Q: The target is a thioesterase-like protein, with this sequence: MSPSSFEGYSDVVRPEWIDYNGHFNAGYYLVCFDEAIEPWMDFIGLGRTHRRDHKVTTFSAQNNVTYVREVHEGTNLSVSTQLLGFDRKRIHAMQVMWNVDERFVSATCEVMSLHVSEESRRVSEMHDEPYDRLGVVWEEHRMIDIPPQVGQVMSVPGWMDDKNEEEGLK

The starting minibinder is: SGYVRLSIISSKGDAIFAVVNLRENTILALVRHRKTGEAYLVKRPGTVDLSILTLDEITEEVKKAVQ

In silico complex, binder last:
Amino acid sequence: MSPSSFEGYSDVVRPEWIDYNGHFNAGYYLVCFDEAIEPWMDFIGLGRTHRRDHKVTTFSAQNNVTYVREVHEGTNLSVSTQLLGFDRKRIHAMQVMWNVDERFVSATCEVMSLHVSEESRRVSEMHDEPYDRLGVVWEEHRMIDIPPQVGQVMSVPGWMDDKNEEEGLK
Amino acid sequence: SGYVRLSIISSKGDAIFAVVNLRENTILALVRHRKTGEAYLVKRPGTVDLSILTLDEITEEVKKAVQ
């Protein structure tokens, strides 16, 4: 088995996640990605016990969600998490939601998580244990190809080309 | 300065990713099982002083620590 992303979250698409048009509601994609954060945090040493004992928390400062392919009620889903980078204050990761039954990517979520002291209510440095775990995870995850959705800037394809064509049309 | 980073394949084909702290004489490793794909973290003290070992010798100590 080659290097692989973290996998600690699975669920089944529920009826209430489907809107009146029969589509998986875009808001519930983000709920699933958010719920997948807890097993990931637990794995890297920032779980509930650590957060309580050290009076720290984490929160997602930015999410960039890309919707790739629809899923339907009753589909078995999983979310994998690939570490993209970290320091003592920040964790950059790519979450990928899979249709497990048909083996395709349904959506991705690029996330920046911040480490925060509950006492100061400010961004704070991680303790050595979670920081060291991130280092070990990075030794595996740095060998994994970066998904194409990472770092995507939204644009209309050719928008600036149309501007250049207008200058050339006379 | 006090760390050795290793990516190695065990005799069973498992992937081992390790950070060895020479100052604290500790091994922190993530082991990904070849067959199941499951991964787990292991933290072990060095059974010998790792700071005096060659890279090949440290590699063997890491392999032993995760068995």

A: All structures and outcomes here are computed rather than measured, with each effect resting on how a prediction rates the interface.

Q: The first design changes R to K at position 32, in the binder's third strand. The starting binder has no reliable pose, so the contacts of R32 are unknown. What is the expected effect on binding?

A: It is expected to diminish binding. K keeps the positive charge on a shorter side chain, but this design has no reliable pose either, so no contact explains the loss.

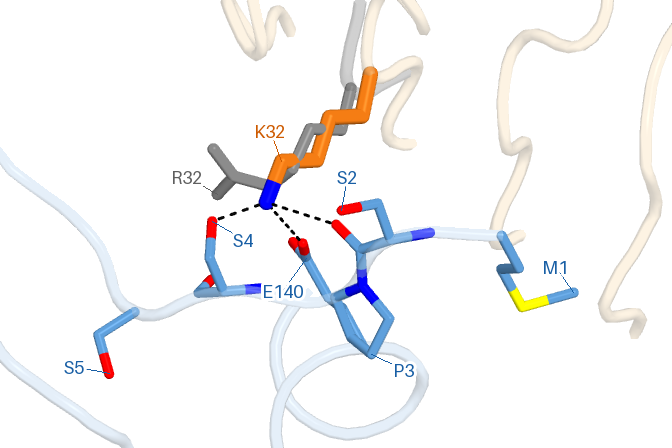
R to K at binder position 32, with the old side chain gray, the new one orange and target residues, including S4 and E140, blue. Here and below, any dashes link polar atoms that lie close in one sampled model; the description keeps to bonds found in a majority of the models.

Q: Take R to M at position 32 together with R to G at position 34, in a loop. Neither arginine has known contacts. Is the pair deleterious to binding?

A: Yes, it is predicted to be deleterious. Both positive charges go and the pose stays uncertain, so neither mutation can be singled out.

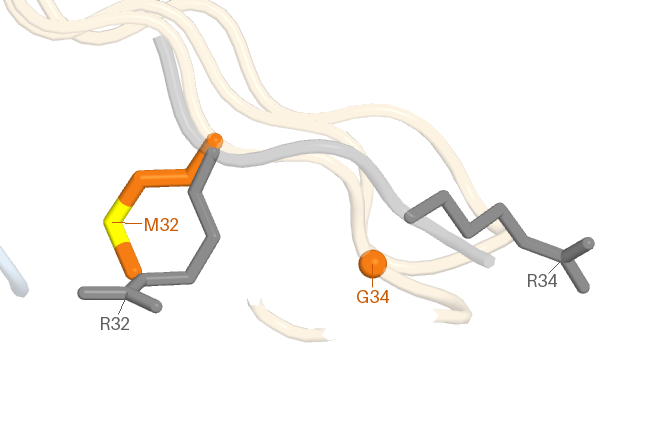
R to M at position 32 and R to G at position 34, with the old binder laid onto the new pose and no target residue near enough to draw.

Q: What's the likely effect of L to N at position 30, another third-strand residue whose partners are unknown?

A: Likely a loss in binding. The pose remains unresolved. Asparagine is polar and generally suits strands less well than leucine, which may contribute.

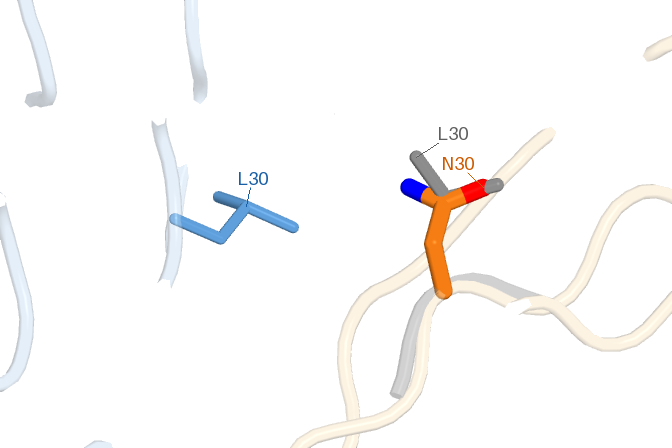
L to N at binder position 30, with the old binder laid onto the new pose and the target's own L30 drawn.

Q: Binder R5, in the first strand, also has no dependable contacts. Is the binder improved by R to V at position 5?

A: It appears not; predicted binding worsens. A long, charged side chain becomes short and nonpolar, but without a trustworthy pose the cause is unclear.

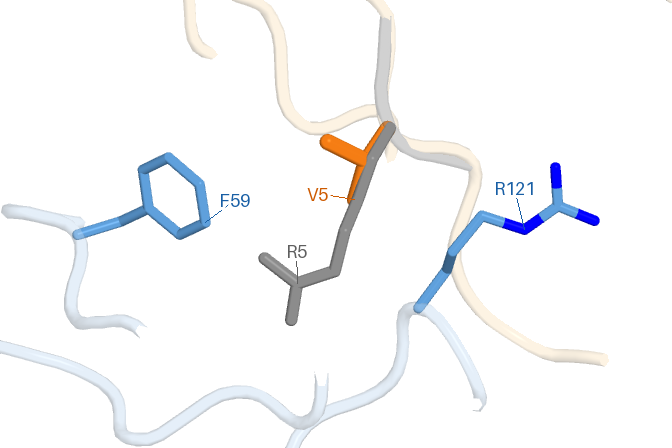
R to V at position 5, with the old binder laid onto the new pose and target F59 and R121 drawn.

Q: Does L to V at position 28, a third-strand site with no established contacts, weaken the interaction?

A: Yes, it weakens the modelled interaction. Valine has less reach, though the placement is too uncertain to say whether that matters. The starting binder remains the running best.

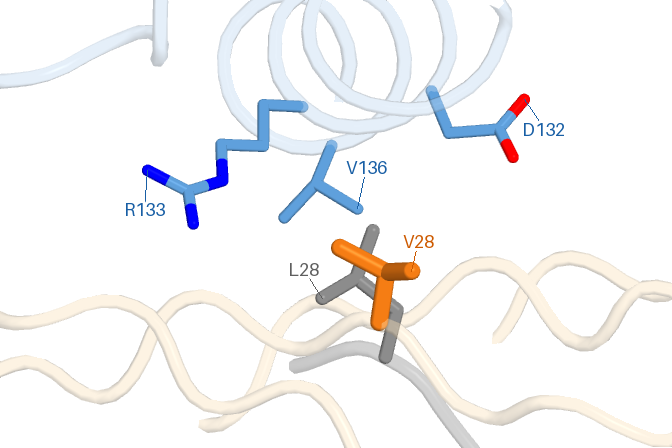
L to V at position 28, with target D132, R133 and V136.

Q: Binder L41 sits in the fourth strand, its partners likewise unknown. In short, what is the expected effect of L to W at position 41?

A: It is expected to enhance binding greatly, and this design becomes the running best. The binder now takes a defined pose. Its W41 lies against target F43, R133, V136 and V137 and hydrogen bonds to the backbone of F43. The broad indole ring probably covers this largely nonpolar patch better than leucine, while its NH supplies a donor that leucine's side chain lacks.

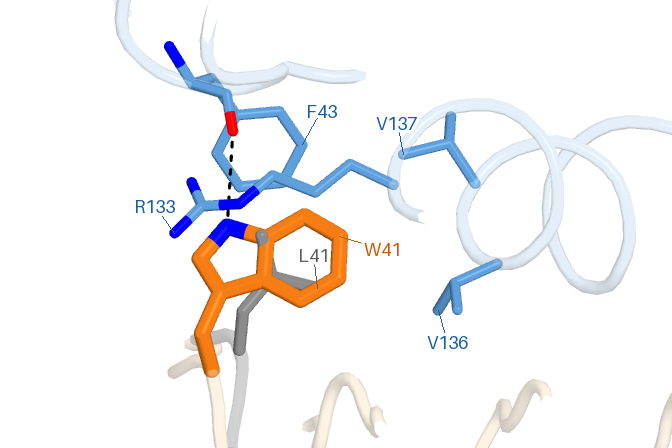
L to W at position 41, with target F43, R133, V136 and V137.

Q: In that pose, binder F17 in the second strand rests against target E139, E140 and M143. Is F to T at position 17 deleterious?

A: Yes, the prediction is strongly deleterious, and the binder can no longer be placed reliably. Threonine is probably too small to replace a ring that covers the methionine and the carbon stems of the glutamates.

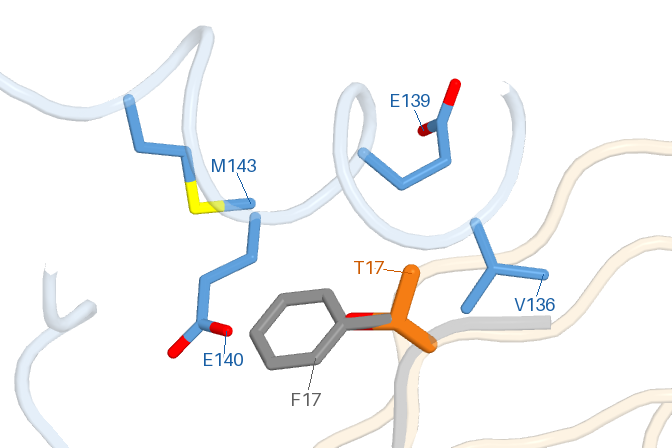
F to T at position 17, with the variant laid onto the earlier pose beside target V136, E139, E140 and M143.

Q: Binder R32 now touches target S4 and forms a salt bridge with E140, while binder W41 occupies the patch around target F43. What's the likely effect of R to K at position 32 plus W to F at position 41?

A: Likely a loss in binding. K32 keeps the salt bridge and hydrogen bonds to target S4. F41 touches the same residues as tryptophan but loses the backbone hydrogen bond. Elsewhere, binder R5 gains a salt bridge with target E139, while binder Y3 and V19 lose contact with target D132 and G135, respectively. The missing backbone bond may matter, but the mutations' effects cannot be separated here.

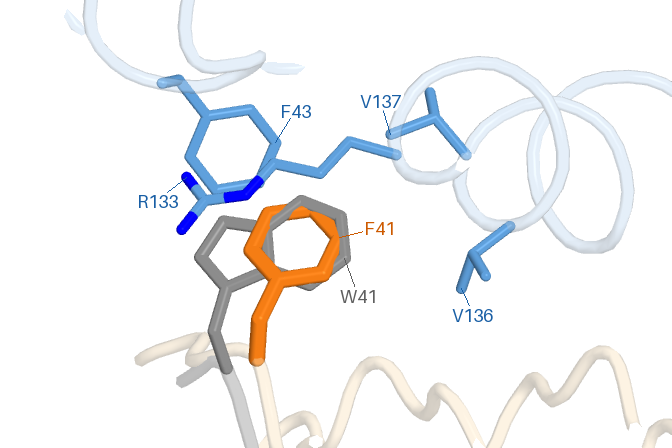
W to F at position 41, with target F43, R133, V136 and V137.

Q: Binder H33, in the third strand, only grazes target M1. Is the binder improved by H to N at position 33?

A: It appears not; predicted binding worsens sharply. N33 makes no lasting contact, and neighboring R32 stops resting against target S4. These small changes do not explain so large a loss.

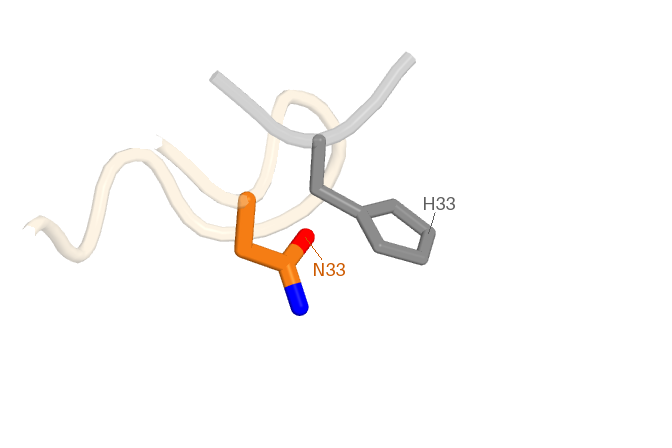
H to N at position 33, with no target residue near enough to draw.

Q: Binder I8, in the first strand, has no consistent partner, and binder E24, in a loop, lies near the similarly negative target D128. Does I to A at position 8 with E to K at position 24 weaken the interaction?

A: No, the modelled interaction tightens, and both mutations join W41 in the running best. A8 also lacks a consistent partner, while K24 forms a salt bridge with target D128. Turning repulsion into attraction is a plausible reason, although neither mutation is assessed alone.

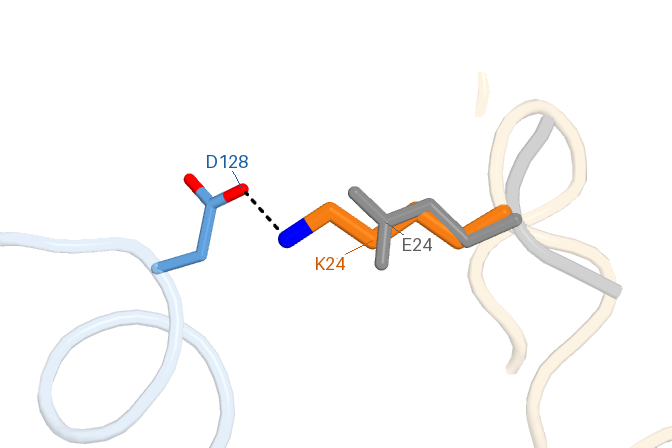
E to K at position 24, with target D128.

Q: Binder Y3, in the first strand, hydrogen bonds to target R88 and D132 and lies against Y131 and D132. What effect is expected from Y to R at position 3?

A: It is expected to enhance binding, and R3 is carried forward. It still lies against target Y131 and D132 and now forms salt bridges with D128 and D132. Binder V19 also gains contact with D132. Attraction to this acidic stretch of helix seems to outweigh having the positive target R88 nearby.

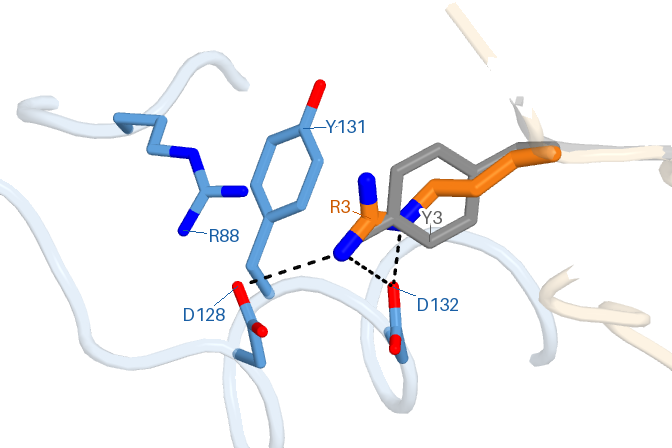
Y to R at position 3, with target R88, D128, Y131 and D132.

Q: Binder W41 still bonds to the backbone of target F43 and contacts F43, R133, V136 and V137. Is W to Y at position 41 deleterious?

A: Yes, it is computed to be deleterious. Y41 keeps the hydrogen bond and the contacts with target F43 and R133, but loses V136 and V137. Binder R3 also sits less closely against target D132. Phenylalanine keeps the packing and tyrosine keeps the bond, which suggests that tryptophan is favored for providing both.

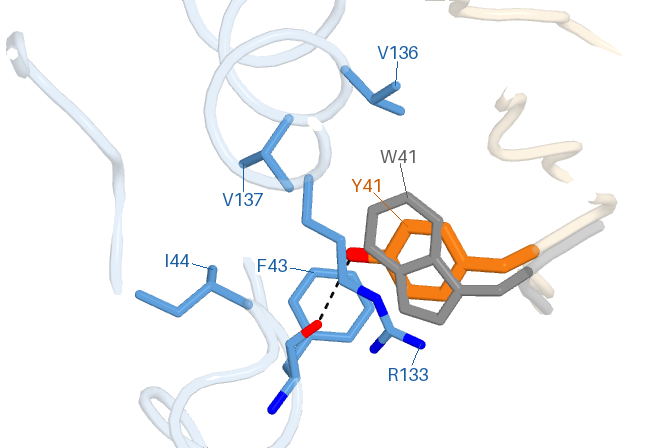
W to Y at position 41, with target F43, I44, R133, V136 and V137.

Q: Its fourth-strand neighbor Y40 makes no persistent contact with the target. What's the likely effect of Y to R at position 40?

A: Likely no real change, and the running best keeps Y40. Arginine finds no regular partner either, which probably explains why such different chemistry is tolerated.

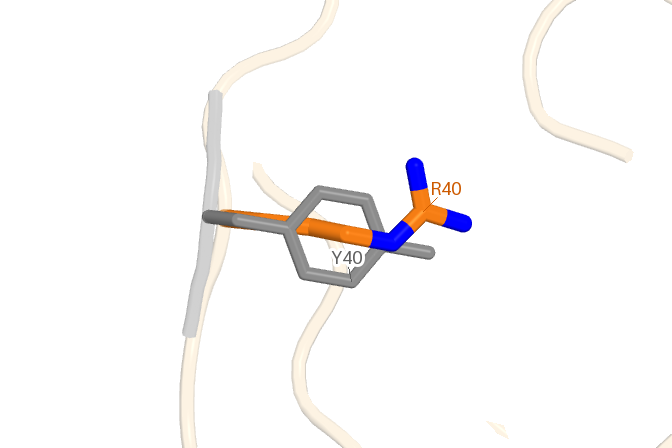
Y to R at position 40, with no target residue near enough to draw.

Q: Binder R3 pairs with target D128 and D132, touches Y131 and sits near R88. Is the binder improved by R to E at position 3?

A: It appears not; predicted binding becomes far worse. The salt bridges and packing at this position disappear, E3 puts a negative charge near target D132, and binder V19 loses its contact with that aspartate. Repulsion probably compounds the lost attraction.

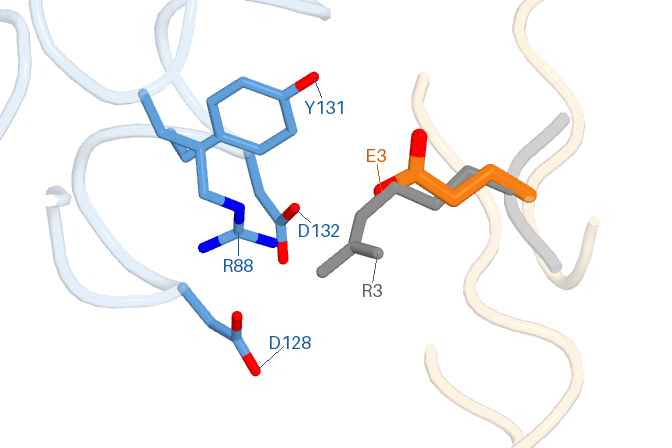
R to E at position 3, with target R88, D128, Y131 and D132.

Q: Binder R32 lies against target S4 and E140, forming a salt bridge with the latter. Does R to N at position 32 weaken the interaction?

A: Yes, it weakens the predicted interaction. N32 hydrogen bonds to target E140 but gives up the salt bridge and the packing. A short, neutral side chain seems a poor substitute. The lysine designs also fare worse, so arginine's shape may count alongside its charge, though one of them lacks a reliable pose and the other carries a second mutation.

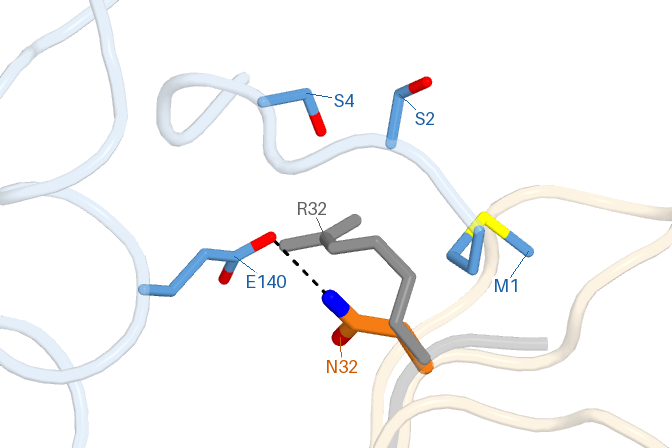
R to N at position 32, with target M1, S2, S4 and E140.

Q: With binder R3 still bridging to target D128 and D132 and touching Y131, what is the expected effect of R to H at position 3?

A: It is expected to diminish binding greatly. H3 only brushes target D132, and binder V19 again loses contact there. Histidine is shorter and mostly uncharged, so it probably matches neither arginine's salt bridges nor tyrosine's reach.

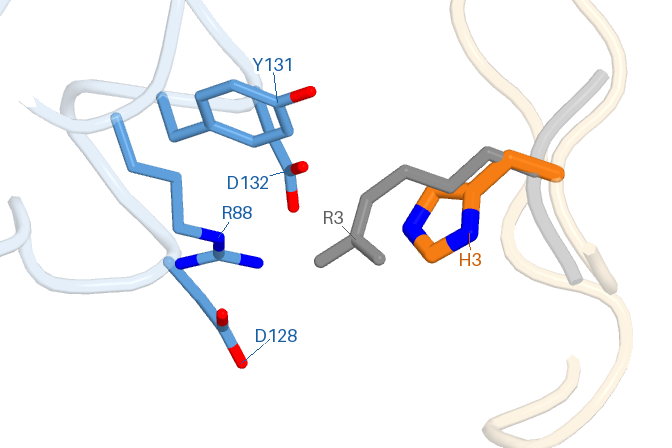
R to H at position 3, with target R88, D128, Y131 and D132.

Q: Which design is best overall?

A: It combines Y to R at position 3, I to A at position 8, E to K at position 24 and L to W at position 41. It is predicted to bind far better than the start, with a confidently modelled interface. Its sequence is: SGRVRLSAISSKGDAIFAVVNLRKNTILALVRHRKTGEAYWVKRPGTVDLSILTLDEITEEVKKAVQ

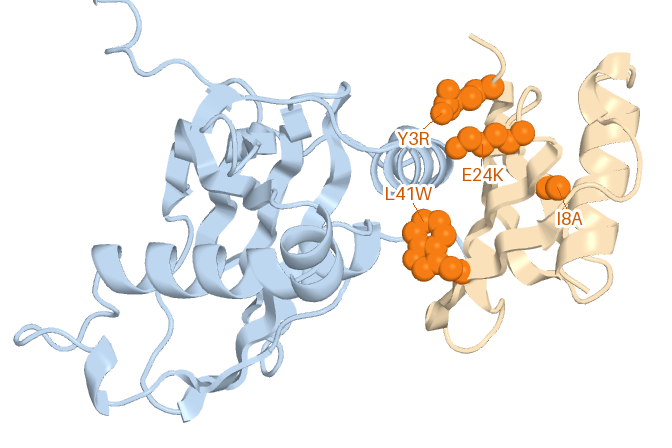
The whole final complex, with the target pale blue, the binder pale orange and side chains that differ from the start as orange spheres.

Q: What does this target want from a binder?

A: The predictions favor a sheet laid against the target's helical surface from D128 to E140, with a nonpolar center and positive edges. At the center, they favor tryptophan at binder position 41, which reaches target V136 and V137 while bonding to the F43 backbone, and a large ring at position 17, against target E139 and E140. Binder V19 and L28 add packing around target V136, and binder L30 meets target F43.

At the edges, they favor arginine at position 3 for target D128 and D132, and at position 32 for target E140. Binder K24 and K43 pair with target D128 and E129, respectively, and binder R5 rests against target E139. Position 40 tolerates either tyrosine or arginine.

The predictions argue against a smaller side chain at position 17 or 41, an acidic or short one at position 3, and a short, neutral one at position 32. They also favor keeping binder H33, for reasons its contacts do not reveal.